Mutations in a minibinder against a bacterial phosphatase domain

The binder covers a surface made largely of loops, where aromatic and nonpolar side chains lie beside histidines and charged groups. The target is a tyrosine specific protein phosphatases domain-containing protein from a Candidatus Melainabacteria bacterium. All structures and effects on binding are computed estimates, and none has been tested experimentally.

Target sequence: MFAYDPTESTPNFRQIAAEIYCGGQPNDEGFKILKEKGIKTIINLREEPGQIAREKELVEQLGMKFLSVPMTPFQEPSEASIKQFLEVALHADSHPIFIHCLHGQDRTGAMVCIYRMEAHGHTFDLAYEEMVAGGFHKEFLNLRRAVLRFASRKGLVISKSELG

Starting binder sequence, 83 residues: MIKLSEEEKKELRKKFRKYFGKKMVELLLAYVLMMAESGNPSLWEKSFNELKFFLKKFVSDEVADEIIEFVKEIVYKKYRESQ

Structure prediction before any mutation:
């Protein structure tokens, strides 16, 4: 007997808020489950063109919207990429959204952190603690810098312990 | 979950340092450690493809393949020993 296991279909799957879900790379069954859950928009943070093209086709065939915001784990995401992500993620017609990279931890965590600060008014400390709890690896200084710079641009207080 | 030894980390740093500066070497190592934590070979293959896609932006295809095979040898050997 096959039992459905959402973590096998979508690693690190989690609901962040009513309108926002995140995780790692879904397999084909994972996307079908996301559709059944009522997800309207998939936001893909992966950067490999072949993967992006195949996923776009599947997602759109299932009747969901698809946004590609390619990011590498090895460089700081640009302000333009963050803006592109937020324009879709903040739009009520996009909701509910599912945000993913490969593992659902580092790039995904960074974008969720930024979303929390922008959309929900979370402090940096609260949003960053959630980012770490979702599996973010602090050694990705480029991604940490991106969320710190975003918080700074909003004028948010940043604890010295979160810098270190 | 696969946890690499300090010796294996040193070998990875030495290999990466042939081609990259210290800051990038630490990011590449962090990536390898993160992917190894999953303990899932199907995710590892996707992770190797993602890493290779990045490496090819800075080094030749031949060097990228060499680096990936070096990383694979360490990670898969450790995985086989844990089975």
């Amino acid at each position: 007997m096959f039992a459905y296991d959402p973590t096998e279909s979508t690693p690190n799957f989690r609901q962040i808020a009513a309108e926002i879900y995140c995780g790692g790379q879904p397999n084909d069954e994972g996307f079908k489950i996301l559709k059944e859950k009522g997800i309207k928009t998939i936001i893909n943070l992966r950067e490999e063109p072949g993967q992006i093209a195949r996923e776009k086709e599947l997602v759109e065939q299932l009747g969901m919207k698809f946004l590609s915001v390619p990011m590498t784990p090895f460089q700081e995401p640009s302000e333009a990429s963050i803006k592109q992500f937020l324009e879709v993620a903040l739009h009520a017609d996009s909701h509910p959204i599912f945000i993913h990279c490969l593992h659902g931890q580092d790039r995904t965590g960074a974008m969720v952190c930024i979303y929390r600060m922008e959309a929900h008014g979370h402090t940096f400390d609260l949003a960053y603690e959630e980012m770490v709890a979702g599996g973010f690896h602090k050694e990705f200084l480029n991604l940490r810098r991106a969320v710190l710079r975003f918080a700074s641009r909003k004028g948010l207080v940043i604890s010295k312990s979160e810098l270190g | 979950m696969i946890k690499l030894s300090e010796e294996e980390k040193k070998e990875l740093r030495k290999k990466f340092r042939k081609y990259f500066g210290k800051k990038m070497v630490e990011l590449l190592l962090a990536y390898v450690l993160m992917m190894a934590e999953s303990g899932n070979p199907s995710l590892w293959e996707k992770s190797f493809n993602e890493l290779k896609f990045f490496l090819k932006k800075f080094v030749s295809d031949e060097v990228a393949d060499e680096i990936i095979e070096f990383v694979k040898e360490i990670v898969y050997k450790k995985y086989r020993e844990s089975q």

The binder's helix 2 lies against target Phe74, His137, Glu139 and Phe140, while helix 3 runs past target Leu102, His103, Arg107 and Glu47 to Pro49. Mutations are always in the binder. Each design is compared with the baseline, the best sequence up to that point.

The first design has phenylalanine in place of Leu27, glutamine in place of Met34 and histidine in place of Glu50. Leu27 rests on target Phe74, Phe140 and Asn142, Met34 rests on His103, His137 and Phe140, and Glu50 pairs with Arg107. When these mutations are applied, binding should weaken greatly. No reliable binding position emerges, so disrupted packing and a lost salt bridge are only possible explanations.

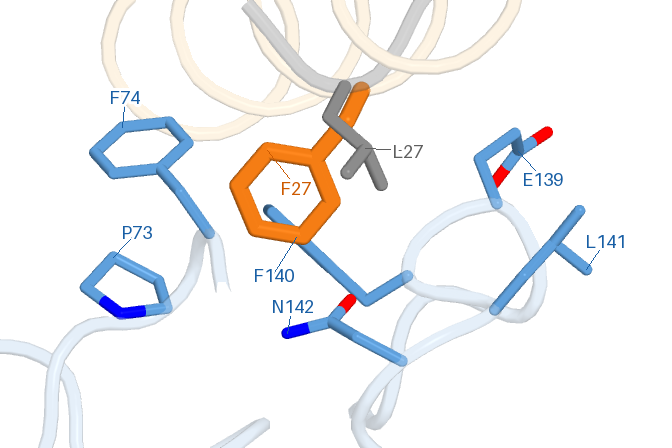
Phenylalanine in place of Leu27, overlaid on the earlier pose near target Phe74, Phe140 and Asn142, with the old side chain gray, the new one orange and target residues blue. Throughout, dashed lines are the polar contacts of just the one model drawn; only those that persist from model to model count as bonds in the text.

The next design puts valine in place of Ala30, which touches target Glu139 and Phe140 from helix 2. Probably, this leaves the binder binding more tightly, and it becomes the baseline. Valine keeps both partners, and its two extra methyl groups may fill the space beside them better. The hydrogen bond to target His137 passes from binder Glu37 to Ser38, and binder Leu43 reaches target Pro11.

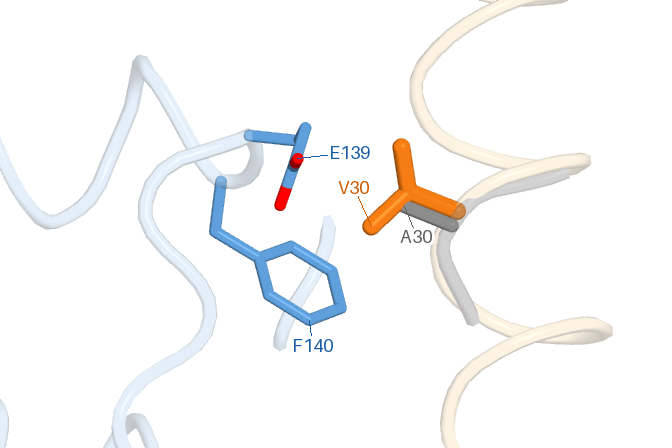
Valine in place of Ala30, beside target Glu139 and Phe140.

Another design has lysine in place of Leu43, histidine in place of Phe54 and leucine in place of Phe58. Leu43 contacts target Pro11 and His103, Phe54 contacts Phe74 and Gln75, and Phe58 grazes Gln75. Predicted affinity decreases sharply. Lys43 now meets target Asp5 and Pro6, His54 hydrogen bonds to Thr72 while still touching Phe74, and Leu58 has no lasting partner. The new polar contacts apparently fail to repay the lost nonpolar packing.

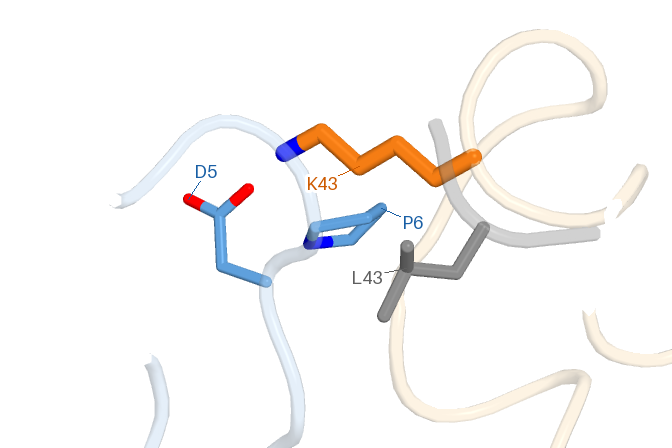
Lysine in place of Leu43, near target Asp5 and Pro6, with the old binder overlaid on the new pose.

Histidine in place of Phe54, the neighbor of target Phe74 and Gln75, is next paired with phenylalanine in place of Ser47, which hydrogen bonds to target His103. With both installed, the binder is expected to prove far inferior. Phe47 lies on target Leu102 without that bond, and His54 bonds to Glu47 and Thr72. Binder Tyr31 loses target Phe140, suggesting that the mutations also unseat helix 2.

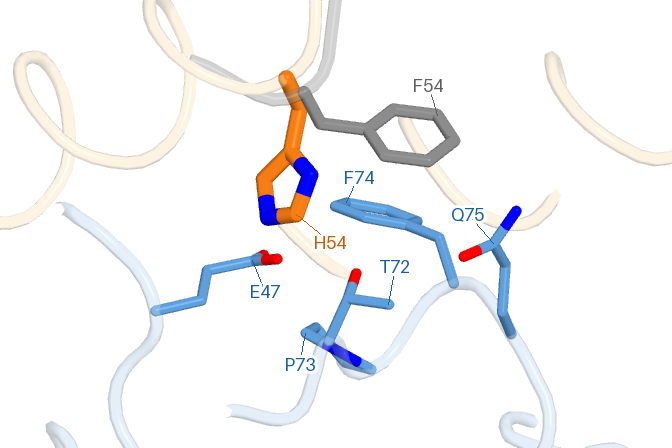
Histidine in place of Phe54, near target Glu47, Thr72 and Phe74.

The following design carries arginine in place of Ser38 and tyrosines in place of Lys46 and Phe53. The old residues respectively bond to target His137, lean on Leu102 and cover Glu47 to Pro49. In silico, affinity declines steeply relative to the baseline. Both tyrosines keep the old partners, but Arg38 leaves target His137 for Tyr4 and His103. Its length may be poorly suited here, although it is not tested alone.

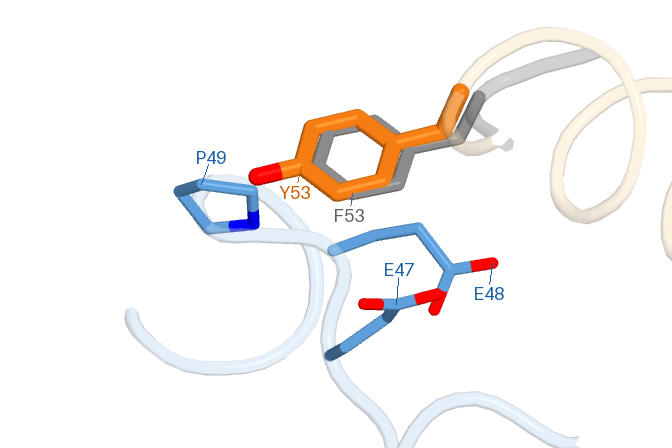
Tyrosine in place of Phe53, beside target Glu47, Glu48 and Pro49.

Serine then goes in place of Asn49, a helix 3 residue that only brushes target Glu48. The modeled grip neither tightens nor loosens appreciably, and the baseline stands. Ser49 hydrogen bonds to target Glu48, while binder Ser38 and Leu43 lose His137 and Pro11. A bond at the rim may gain little over bonding to water.

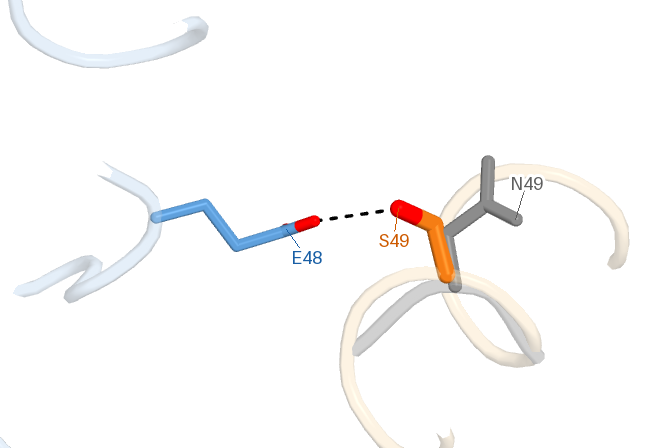
Serine in place of Asn49, beside target Glu48.

With aspartate in place of the same lightly engaged Asn49, binding should persist about unchanged. Asp49 also just grazes target Glu48, probably too loosely for the shared negative charge to matter. The mutation is not kept.

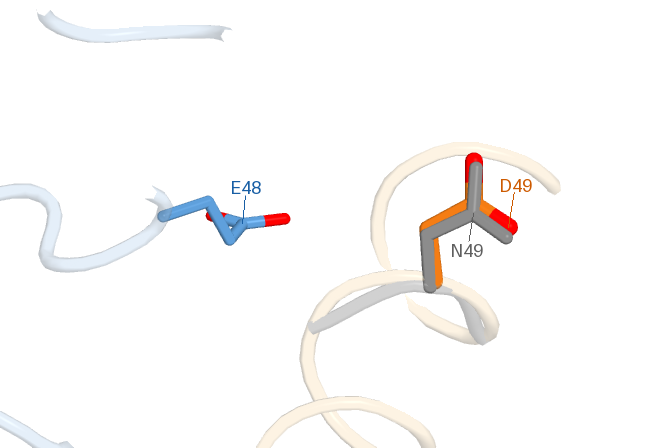
Aspartate in place of Asn49, beside target Glu48.

The next design has isoleucine in place of Leu43, tryptophan in place of Glu50 and methionine in place of Lys57. Leu43 sits against target Pro11 and His103, while Glu50 and Lys57 form salt bridges with target Arg107 and Glu47. The combination probably leaves the binder binding much less tightly. The model finds no dependable pose. Removing two charge pairs and inserting a bulky ring is a plausible cause.

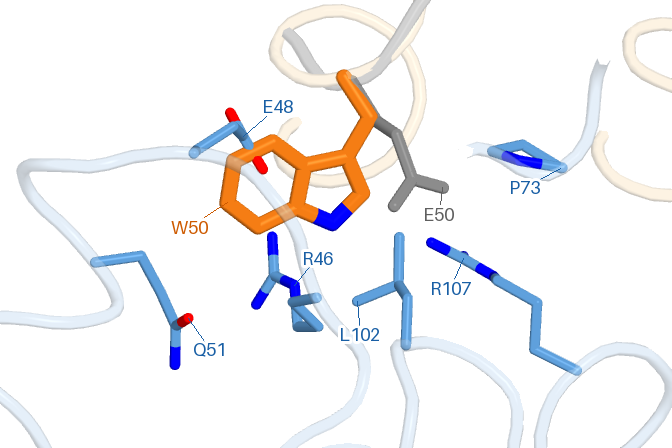
Tryptophan in place of Glu50, overlaid on the earlier pose near target Arg46, Leu102 and Arg107.

Tyrosines in place of Leu27 and Val30 come next, with histidine in place of Phe53. Both aliphatic residues touch target Phe140, and Phe53 covers Glu47 to Pro49. Computed affinity decreases markedly. His53 keeps its partners, but Tyr27 touches only target Phe74 and Asn142, and Tyr30 only Glu139. The loss of Phe140 by both suggests that the rings are too large to settle beside it.

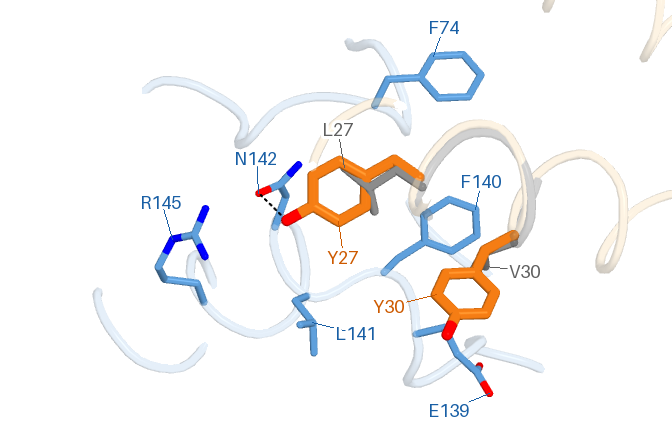
Tyrosines in place of Leu27 and Val30, near target Phe74, Glu139, Phe140 and Asn142.

Arginine is then tried in place of Ser42, a helix 3 residue with no persistent target contact. With it installed, the binder is expected to prove roughly equivalent, so the baseline stays. Arg42 forms a salt bridge with target Glu8, but a flexible pair at the edge of an interface may be worth little.

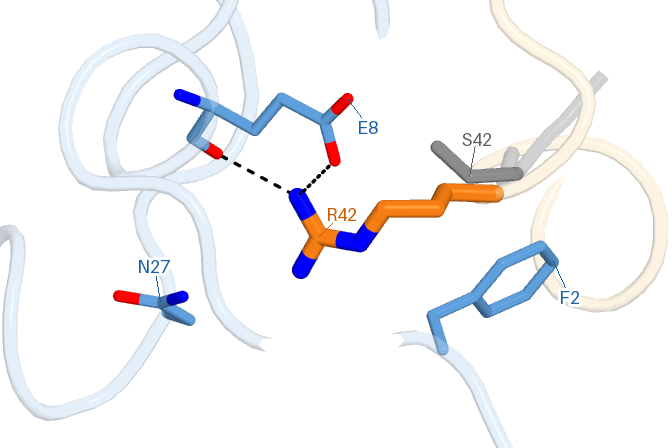
Arginine in place of Ser42, near target Glu8.

Another design combines arginine in place of the unengaged Ser42 with tyrosine in place of Leu28 and aspartate in place of Phe54. Both Leu28 and Phe54 rest on target Phe74. In silico, affinity improves over the baseline, and all three mutations are carried forward. Tyr28 stays on Phe74, and Arg42 merely skims target Thr7. Asp54 touches Phe74 and hydrogen bonds to Thr72, despite the like charge of target Glu47 nearby. Arg42 alone made no difference, which points to the other two, perhaps through aromatic packing and a compact hydrogen bond acceptor.

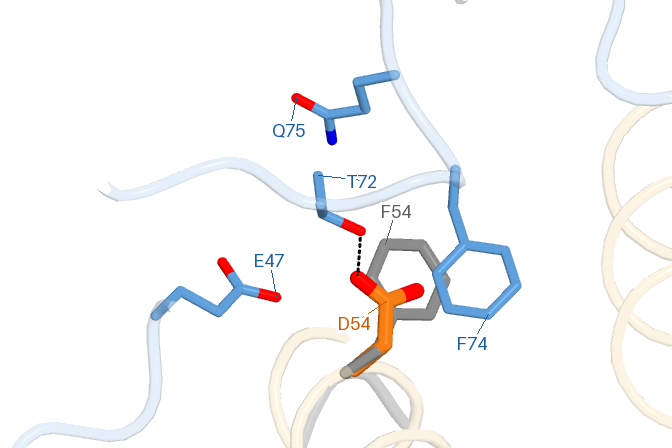
Aspartate in place of Phe54, near target Glu47, Thr72 and Phe74.

The next design has threonine in place of Ser5, a loop residue without a regular target partner, and tyrosine in place of Phe53, which covers target Glu47 to Pro49. The predicted grip stays about as firm, and neither is kept. Thr5 remains unengaged and Tyr53 covers the same residues. This suggests that the earlier drop involving Tyr53 came from Arg38 or Tyr46.

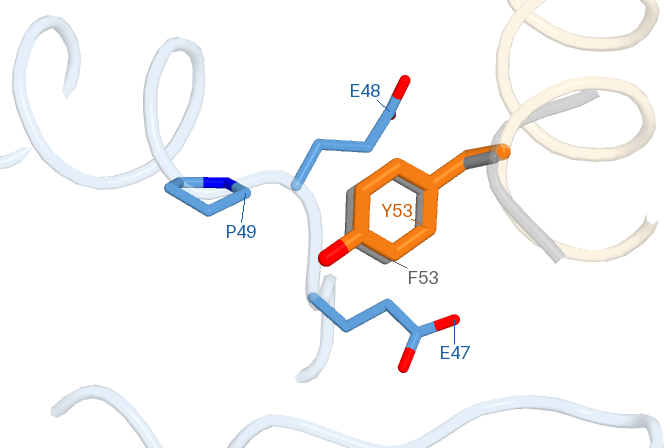
Tyrosine in place of Phe53, against target Glu47, Glu48 and Pro49.

Phenylalanine in place of Tyr31, tyrosine in place of Asn49 and asparagine in place of Asp54 are tested together. Tyr31 contacts target Pro73, Phe74 and Phe140, Asn49 brushes Glu48, and Asp54 meets Thr72 and Phe74. When they are applied, binding should weaken. Phe31 and Asn54 keep those partners, Tyr49 lies against target Glu48, and the like-charge pairing with Glu47 disappears. These contacts do not explain the decline.

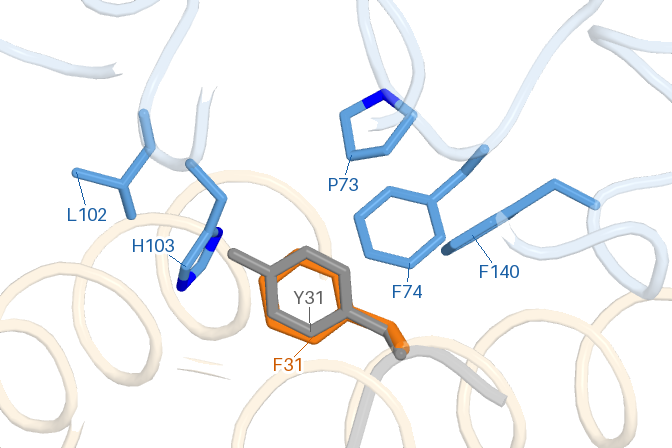
Phenylalanine in place of Tyr31, near target Pro73, Phe74 and Phe140.

The following design has alanines in place of Met34 and Phe53, and tyrosine in place of Met35. Met34 spans target His103, His137 and Phe140, Met35 grazes His103, and Phe53 covers Glu47 to Pro49. Probably, the binder now binds far less tightly. Tyr35 contacts target His103 and Phe140 and bonds to Asp106, but Ala34 loses His103 and Ala53 scarcely reaches Glu48. The two shortened side chains likely give up more than the tyrosine adds.

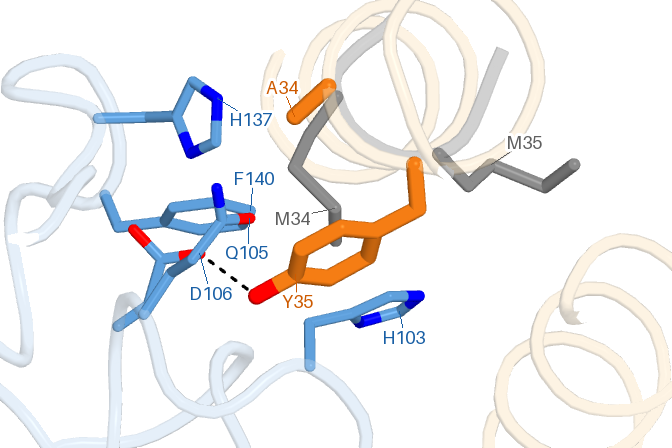
Alanine in place of Met34 and tyrosine in place of Met35, near target His103, Asp106, His137 and Phe140.

Glutamines then go in place of Met24, which by now only skims target Phe74, and Lys46, which leans on Leu102. Predicted affinity increases, and both join the baseline. Gln24 remains marginal. Gln46 keeps Leu102 and hydrogen bonds to target Arg46, while binder Leu43 also reaches Leu102. A neutral amide plausibly suits a nearby arginine better than a positive lysine does, though the two mutations are not separated.

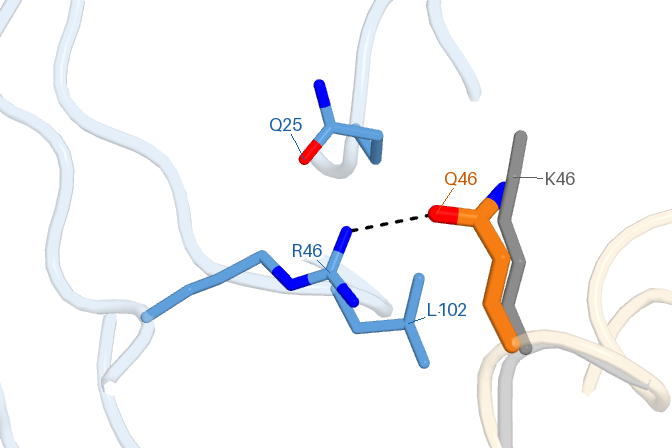
Glutamine in place of Lys46, near target Arg46 and Leu102.

A further design pairs tyrosine in place of Phe53, over target Glu47 to Pro49, with isoleucine in place of Val63, a helix 4 residue without stable target contact. This binder is expected to prove about equivalent, and the baseline is retained. Ile63 stays unengaged and Tyr53 keeps the same partners, so the hydroxyl again appears to add little.

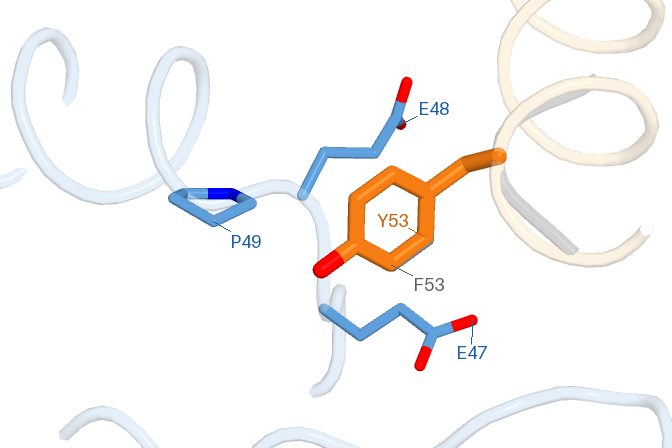
Tyrosine in place of Phe53, next to target Glu47, Glu48 and Pro49.

The best design overall carries Gln24, Tyr28, Val30, Arg42, Gln46 and Asp54. It is predicted to bind far better than the starting binder, and its interface is modeled with confidence.

Final binder sequence: MIKLSEEEKKELRKKFRKYFGKKQVELYLVYVLMMAESGNPRLWEQSFNELKFDLKKFVSDEVADEIIEFVKEIVYKKYRESQ

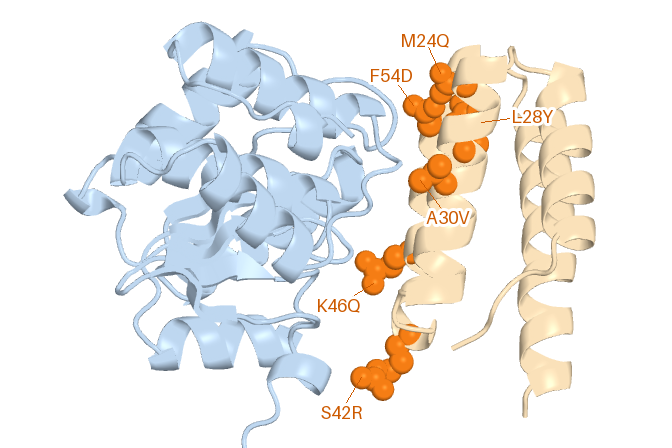
The final complex, with the target pale blue, the binder pale orange and side chains that differ from the start as orange spheres.

The predictions favor a binder that surrounds target Phe74 and Phe140 with closely fitted side chains: aliphatic Leu27, Val30, Met34 and Leu51, and aromatic Tyr28 and Tyr31. They also favor Leu43 against target Pro11, Leu102 and His103, small hydroxyl groups at binder positions 38 and 47 for target His137 and His103, and phenylalanine or tyrosine at 53 over target Glu47 to Pro49. Binder Glu50 supplies a negative charge for target Arg46 and Arg107, Lys57 a positive one for target Glu47, and Gln46 a neutral partner for target Arg46. Aspartate at 54 accompanies a gain, whereas histidine and asparagine there appear only in poorer designs.

Added contacts at binder positions 42 and 49 bring no predicted gain by themselves. The predictions disfavor designs that put large side chains at 27, 30, 38 or 47, shorten 34 and 53, or remove the salt bridges, although each of these warnings rests on mutations made in combination.